# Edits to an antibody Fv against ribosomal protein bS16

The target was small ribosomal subunit protein bS16 from *Blochmanniella pennsylvanica*.

Target sequence: MVRIRLARGGHKKTPFYHIVITDSRSARDGRFIERVGFFSPIKFSNRTGLGLRVNLERVKYWLYKGASPSDRVLKLIKNL

Starting Fv, numbered sequentially along each chain: VH: QVQLQQSGPELVKPGASVKISCKASGYTFTKYVMSWVKQRPGEGPEWIGRIMPEDGDTSSTGKFKDKATLTADKSSNTAYIHLSSLTSEDSAVYFCARDDFLGFTEYWGQGTTLTVSS VL: DIQMTQSPASLSASVGEAVTITCRLSENAKFLLAWYQQKQGKSPQLLVYREDSLKEGVPSRFSGSGSGTQFSLKINSLQPEDFGTYYCQHRYGTSTTFGGGTKLEIK

Here is the predicted structure of the unmutated complex.
Amino acid sequence: MVRIRLARGGHKKTPFYHIVITDSRSARDGRFIERVGFFSPIKFSNRTGLGLRVNLERVKYWLYKGASPSDRVLKLIKNL
Amino acid sequence: QVQLQQSGPELVKPGASVKISCKASGYTFTKYVMSWVKQRPGEGPEWIGRIMPEDGDTSSTGKFKDKATLTADKSSNTAYIHLSSLTSEDSAVYFCARDDFLGFTEYWGQGTTLTVSS
Amino acid sequence: DIQMTQSPASLSASVGEAVTITCRLSENAKFLLAWYQQKQGKSPQLLVYREDSLKEGVPSRFSGSGSGTQFSLKINSLQPEDFGTYYCQHRYGTSTTFGGGTKLEIK
Repeated sequence: MVRIRLARGGHKKTPFYHIVITDSRSARDGRFIERVGFFSPIKFSNRTGLGLRVNLERVKYWLYKGASPSDRVLKLIKNL
Repeated sequence: QVQLQQSGPELVKPGASVKISCKASGYTFTKYVMSWVKQRPGEGPEWIGRIMPEDGDTSSTGKFKDKATLTADKSSNTAYIHLSSLTSEDSAVYFCARDDFLGFTEYWGQGTTLTVSS
Repeated sequence: DIQMTQSPASLSASVGEAVTITCRLSENAKFLLAWYQQKQGKSPQLLVYREDSLKEGVPSRFSGSGSGTQFSLKINSLQPEDFGTYYCQHRYGTSTTFGGGTKLEIK
């Protein structure tokens, strides 16, 4: 199953997530098919407009291919 | 404005094949998935499958995988459903519908009535 | 696959009344549920998507709600043009399923 999920970024003191396309059969930390954006919870909660970036064309493509977004991803893209 | 214009009604004999067309206009054809839906009289819609016109990738339910073949012609902005080995159970209205980015069927063609009769 | 049960199968109501149509799924829809109206002889028309978002141009008397496995379409202050058949739709992965439908007749 192809999924759209958040993957923890490498910054050790500040939460940061990549928005990634993965295959659940081979998915491990650091393994993904494509990165389609990022999410910084701190910047997003401050309403700066800088905490969320989504390549919507690539997300649309993968959704059309039947990718399953996680609940967290769905909440982020719901109003885009 | 988005428009999906389907080919006209078909009356065919059992065992024959038919190809129904759906011509799209008012949007970029290759950027949206096209779904096909079957509806028999008095019944609800039944999803057949979908095609991504950009690369021709398709998916369908197992019920229709040996019955229906979905294709798209990017040069004419037209999607097709080919139905084979027709029986009376294939008599229905067939719709094409363009999916939105979350996969909901947002715009519908007018429907094509298929009648399979001896 | 996800099983859907739409209820009631038919419903009669008067102009001005409120009605509620329910769709119950065997699994959580996760914002991947939509509602359609179909008038006799016409194609279905999208009303509500992502469980509670109205399509542009749909009157505000329509509303969708729900969570988990139960979802509802409510029509407040029913109008003569609201009669027809209503369907829920669920999408998961590459597949989609329509509910069995609710025929709404105006008294």

All structures and binding outcomes below were computed, and none was measured.

## Heavy-chain p.Val33Ile and p.Phe101Leu, light-chain p.Arg91Lys

The first candidate changed heavy-chain Val33 (CDR-H1), heavy-chain Phe101 (CDR-H3) and light-chain Arg91 (CDR-L3). Their contacts were unknown because the starting design could not be placed reliably on the target.

Predicted binding was reduced, and the starting design remained the incumbent. The candidate's placement was also uncertain, leaving no structural explanation.

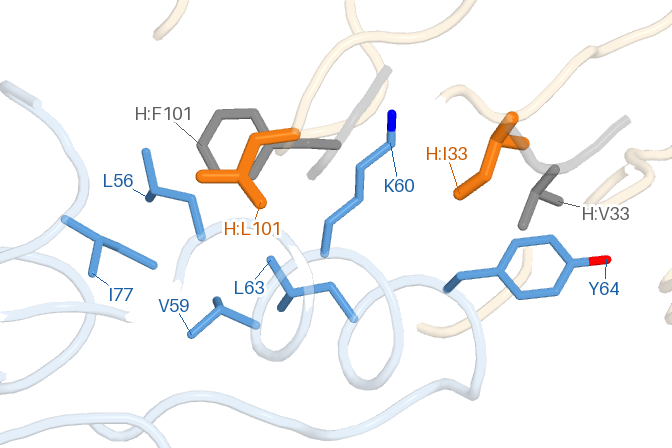
Heavy-chain p.Phe101Leu and p.Val33Ile are shown with target Lys60, Leu63 and Tyr64 (old side chains gray, new ones orange, target residues blue). Each close-up shows one of several predicted models, with close polar atoms joined by dashes; the discussion ignores those that don't recur across predictions.

## Heavy-chain p.Phe101Tyr

This edit added a hydroxyl to heavy-chain Phe101, whose contacts were still undefined.

The modelled interface improved, and the candidate became the incumbent. Tyr101 lay against target Leu56, Lys60 and Leu63 and hydrogen-bonded to the backbone of target Ile77. Pairing a packing ring with a polar tip may have helped settle the loop on this helical surface.

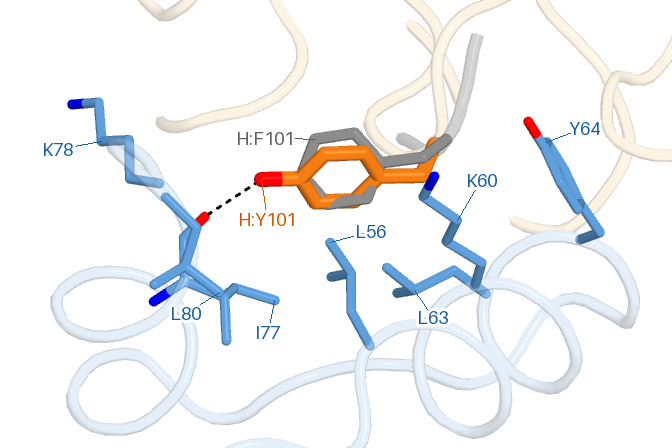
Heavy-chain p.Phe101Tyr is shown with target Leu56, Lys60, Leu63 and Ile77.

## Heavy-chain p.Lys31Arg and p.Leu102Ile

Heavy-chain Lys31 (CDR-H1) had grazed target Glu57 and Tyr64, while heavy-chain Leu102 (CDR-H3) had rested against target Lys78.

Predicted affinity fell sharply, and the edits were discarded. No dependable binding mode remained. Isoleucine's branching near the backbone might have distorted CDR-H3, but the arginine could equally have been responsible.

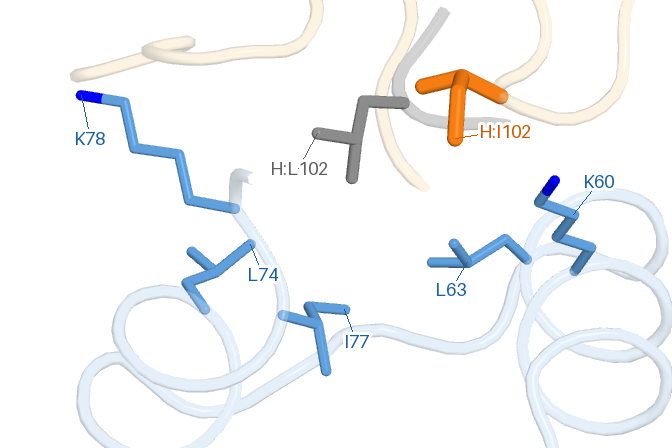
Heavy-chain p.Leu102Ile is shown with target Lys60, Ile77 and Lys78.

## Heavy-chain p.Asp57Gly and p.Tyr101Trp

Heavy-chain Asp57 (CDR-H2) had formed a salt bridge with target Lys65. Heavy-chain Tyr101 had contacted target Leu56, Lys60, Leu63 and the Ile77 backbone.

By the model, this candidate was less likely to bind, so the incumbent stood. Its position on the target was unresolved. Glycine removed a complementary charge and tryptophan replaced the phenol with a larger ring system, either of which could have mattered.

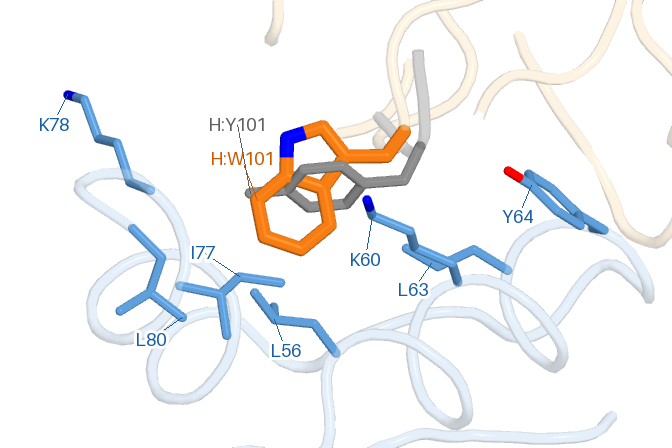
Heavy-chain p.Tyr101Trp is shown with target Leu56, Lys60, Leu63 and Ile77.

## Heavy-chain p.Lys31Ser, p.Val33Ala and p.Gly103Tyr

In the heavy chain, Lys31 had brushed target Glu57 and Tyr64, Val33 had packed against target Tyr64, and Gly103 (CDR-H3) had made no lasting contact.

Predicted binding was improved, and all three edits were carried forward. Ser31 had no persistent partner, Ala33 still met target Tyr64, and Tyr103 lightly touched target Lys60 and Leu80. Heavy-chain Asp99 gained packing and a hydrogen bond with target Tyr64, and heavy-chain Asp100 reached target Lys60. Meanwhile, heavy-chain Tyr101 left target Leu56 and Lys60, and heavy-chain Leu102 left target Lys78. The smaller alanine may have let Tyr64 approach CDR-H3, although no edit was tested alone.

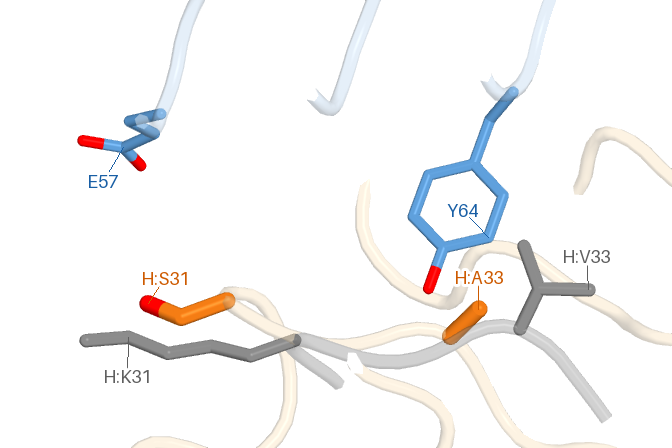
Heavy-chain p.Val33Ala and p.Lys31Ser are shown with target Glu57 and Tyr64.

## Light-chain p.Ser95Leu

Light-chain Ser95, in CDR-L3, had no consistent contact with the target.

The edit was predicted to stabilize the complex and was retained. Leu95 did not engage the target either, so contacts could not explain the gain. An effect on loop shape was possible.

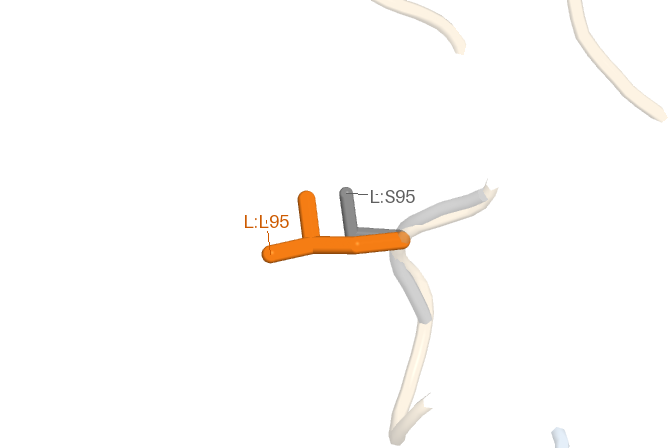
Light-chain p.Ser95Leu is shown, with no target residue near enough to draw.

## Heavy-chain p.Arg50Ile and p.Asp55Gln, light-chain p.Tyr92His

In CDR-H2, heavy-chain Arg50 had packed against target Tyr64 and hydrogen-bonded to its backbone, and heavy-chain Asp55 had paired with target Lys65. Light-chain Tyr92 (CDR-L3) had skimmed target Ser68.

The modelled interface deteriorated, and the incumbent was kept. Ile50 preserved only the packing, Gln55 lay against target Tyr61, and His92 grazed target Ala67, Ser68 and Pro69. Heavy-chain Asp57 gained a hydrogen bond to target Tyr61, while heavy-chain Asp100 stopped packing against target Lys60. The lost backbone bond and salt bridge plausibly outweighed the additions.

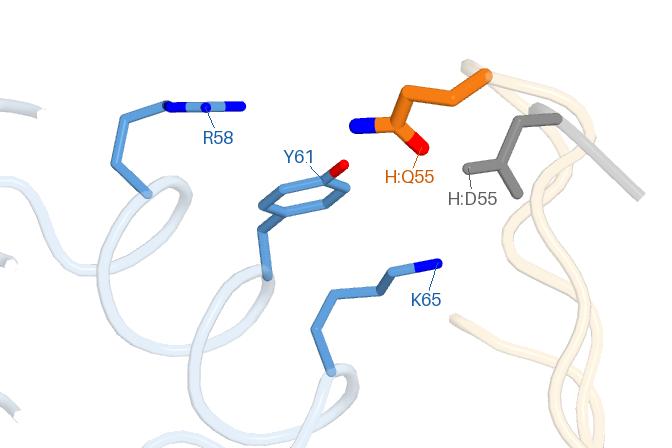
Heavy-chain p.Asp55Gln is shown with target Arg58, Tyr61 and Lys65.

## Heavy-chain p.Met52Val and p.Asp99Asn, light-chain p.Leu32Met

Heavy-chain Met52 (CDR-H2) had lain against target Tyr61 and Tyr64, and heavy-chain Asp99 had hydrogen-bonded to target Tyr64 through both backbone and side chain. Light-chain Leu32 (CDR-L1) had contacted target Lys78.

Predicted binding was greatly reduced, and the candidate, which could not be placed reliably, was dropped. Valine may have been too short to span the tyrosines, or asparagine a weaker hydrogen-bond acceptor, but the three edits could not be separated.

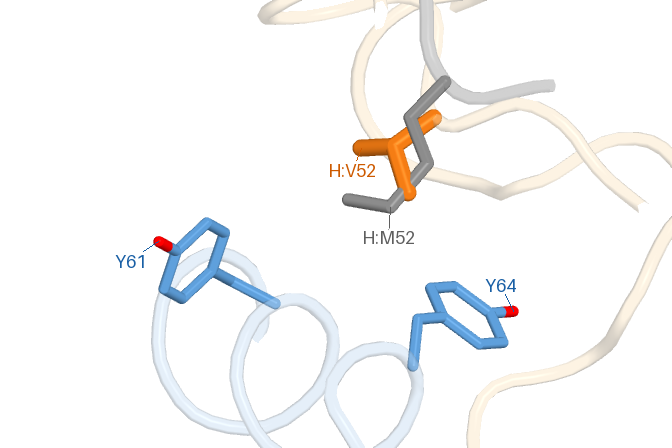
Heavy-chain p.Met52Val is shown with target Tyr61 and Tyr64.

## Heavy-chain p.Arg50Met

This candidate changed only heavy-chain Arg50, which had supplied packing and a hydrogen bond to the backbone at target Tyr64.

Predicted affinity fell, and arginine was kept. Like isoleucine earlier, Met50 packed against Tyr64 without the bond. Heavy-chain Asp100 again lost its packing with target Lys60, though heavy-chain Leu102 reached target Ile77. Both replacements suggested that this position needed a hydrogen-bond donor as well as bulk.

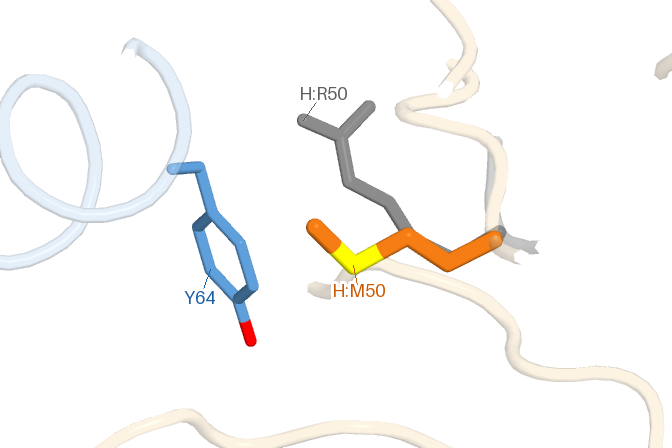
Heavy-chain p.Arg50Met is shown with target Tyr64.

## Heavy-chain p.Ala33Phe

Heavy-chain Ala33 had sat against target Tyr64.

The edit was predicted to destabilize the complex severely and was rejected. The model no longer settled on a binding mode. Since alanine and valine had both been accommodated, the phenyl ring probably crowded the space that Tyr64 occupied.

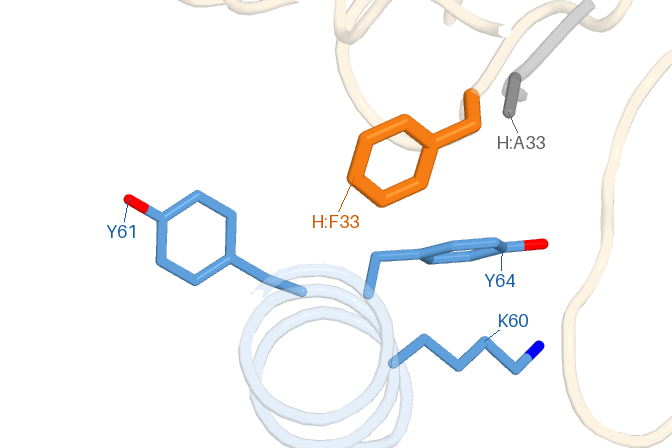
Heavy-chain p.Ala33Phe is shown with target Lys60, Tyr61 and Tyr64.

## Light-chain p.Leu32Ile

Light-chain Leu32, exchanged here for its isomer, had packed against target Lys78.

The candidate was less likely to bind, by the model, and leucine stayed. Ile32 touched the same lysine, so the contacts did not account for the decline.

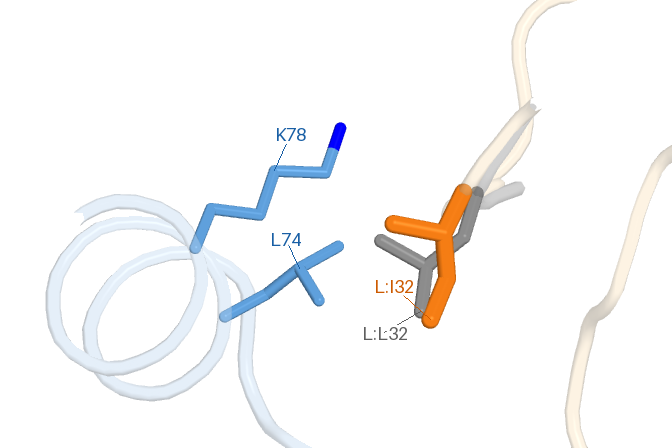
Light-chain p.Leu32Ile is shown with target Leu74 and Lys78.

## Light-chain p.Arg50Ala and p.Gly93Leu

Light-chain Arg50 (CDR-L2) had lain along target Lys78 and hydrogen-bonded to the backbone of target Leu80. Light-chain Gly93 (CDR-L3) had only brushed target Leu63.

Predicted binding was reduced, and neither edit was kept. Ala50 still touched Lys78 but lacked the bond, and Leu93 packed against target Ser68. Heavy-chain Tyr103 gained packing and a hydrogen bond to the backbone at target Leu80, while heavy-chain Leu102 moved from target Lys60 to Ile77. These gains may not have replaced arginine, whose positive charge suited the target's C-terminal backbone oxygens.

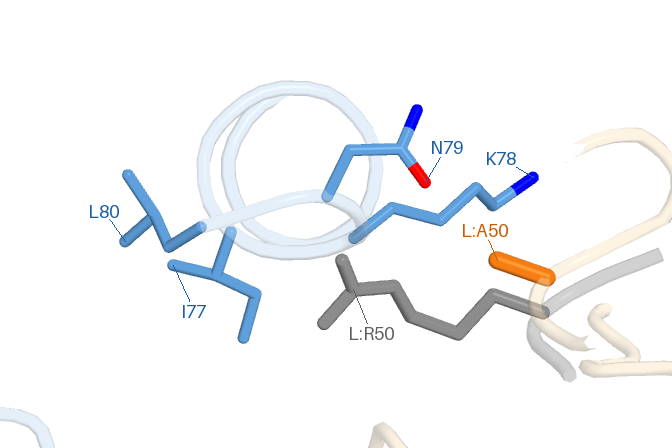
Light-chain p.Arg50Ala is shown with target Ile77, Lys78, Asn79 and Leu80.

## Light-chain p.Ala29Val and p.Lys30His

In CDR-L1, light-chain Ala29 had no regular target partner. Light-chain Lys30 had packed against target Leu74, formed a salt bridge with target Asp71 and hydrogen-bonded to the backbone of target Pro69.

Predicted affinity rose, making this candidate the incumbent. Val29 made no steady contact, and His30 kept only the Leu74 packing. Light-chain Phe31 gained packing with target Leu74 and Lys78, and heavy-chain Tyr103 bonded to the target Leu80 backbone. Light-chain Leu32 and Glu51 lost their packing and salt bridge, respectively, with target Lys78. Better seating of Phe31 may have outweighed the losses, though neither edit could be credited alone.

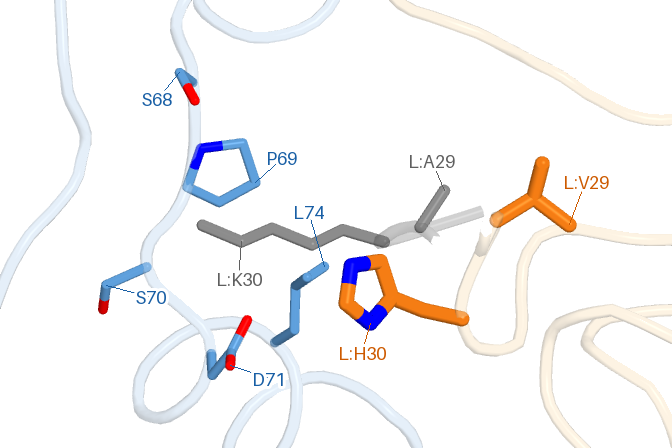
Light-chain p.Lys30His and p.Ala29Val are shown with target Pro69, Asp71 and Leu74.

## Heavy-chain p.Tyr101Phe and p.Thr105Ile, light-chain p.Lys55Glu

Heavy-chain Tyr101 had packed against target Lys60, Leu63 and Tyr64, bonding to the last through its own backbone. Heavy-chain Thr105 (CDR-H3) and light-chain Lys55 (CDR-L2) had made no stable target contact.

The modelled interface deteriorated markedly, and the incumbent stood. Phe101 lost only the Lys60 contact, and Ile105 and Glu55 remained unengaged. In the light chain, His30 left target Leu74, Phe31 left target Lys78, and Glu51 replaced Asp52 in the salt bridge to Lys78. The result fitted the earlier preference for tyrosine at heavy-chain 101, although the other edits may have contributed.

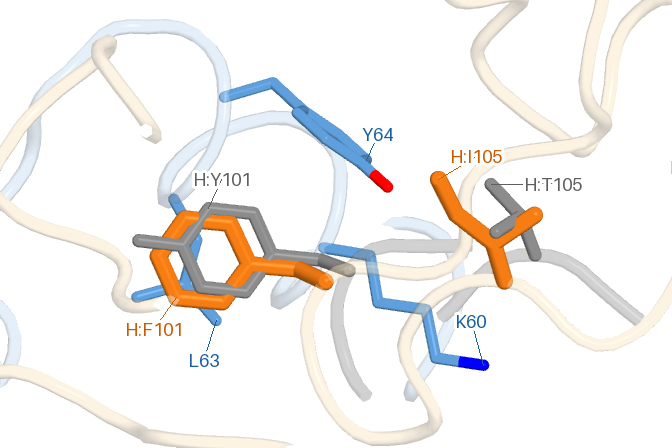
Heavy-chain p.Tyr101Phe and p.Thr105Ile are shown with target Lys60, Leu63 and Tyr64.

## Heavy-chain p.Leu102Tyr

Heavy-chain Leu102 had rested against target Lys60.

Predicted affinity fell steeply, and the edit was discarded. Yet Tyr102 packed against target Leu56, Lys60, Ile77 and Leu80 and hydrogen-bonded to the backbones of target Ile77, Lys78 and Leu80. Light-chain Glu51 also gained a salt bridge with target Lys78. However, heavy-chain Asp100 lost its backbone hydrogen bond to target Tyr64, suggesting that the ring had displaced CDR-H3 from a more valuable interaction.

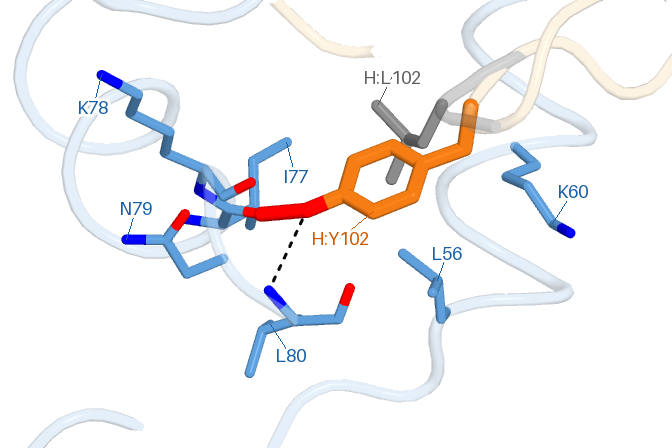
Heavy-chain p.Leu102Tyr is shown with target Leu56, Lys60, Ile77, Lys78 and Leu80.

## Final design

The best design carried heavy-chain p.Lys31Ser, p.Val33Ala, p.Phe101Tyr and p.Gly103Tyr with light-chain p.Ala29Val, p.Lys30His and p.Ser95Leu. Its predicted binding was greatly improved over the start, and its interface was modelled with confidence.

Final sequence: VH: QVQLQQSGPELVKPGASVKISCKASGYTFTSYAMSWVKQRPGEGPEWIGRIMPEDGDTSSTGKFKDKATLTADKSSNTAYIHLSSLTSEDSAVYFCARDDYLYFTEYWGQGTTLTVSS VL: DIQMTQSPASLSASVGEAVTITCRLSENVHFLLAWYQQKQGKSPQLLVYREDSLKEGVPSRFSGSGSGTQFSLKINSLQPEDFGTYYCQHRYGTLTTFGGGTKLEIK

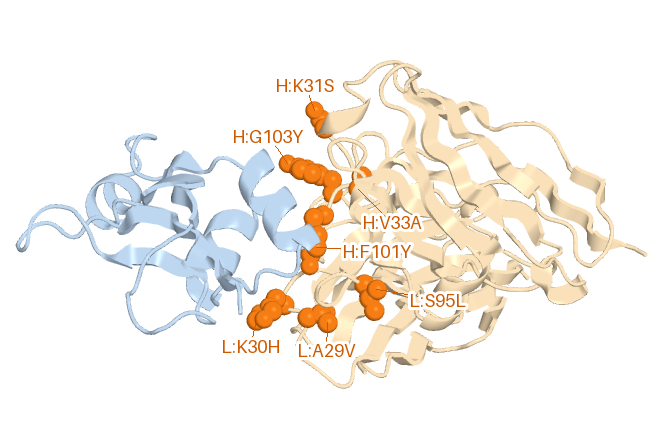
The final complex is shown with the target pale blue, the binder pale orange and side chains differing from the start as orange spheres.

## What the predictions favored

The modelled interface centred on target Tyr64. Around it, the predictions favored a small side chain at heavy-chain 33, a hydrogen-bonding arginine at heavy-chain 50 and tyrosine at heavy-chain 101, which also covered target Lys60 and Leu63. Heavy-chain Met52 spanned target Tyr61 and Tyr64, and heavy-chain Asp99 hydrogen-bonded to Tyr64, though neither was tested alone.

Acidic side chains met the target's lysines: heavy-chain Asp100 at Lys60, heavy-chain Asp55 and Asp57 at Lys65, and light-chain Asp52 at Lys78. Light-chain His30 and Phe31 packed against target Leu74, while light-chain Arg50 and heavy-chain Tyr103 hydrogen-bonded to the target's C-terminal backbone.

The predictions disfavored large rings at heavy-chain 33 and 102, isoleucine at light-chain 32, and candidates lacking either Arg50 or the CDR-H2 aspartates. They appeared to reward preserving the hydrogen bonds around target Tyr64 over simply adding contacts.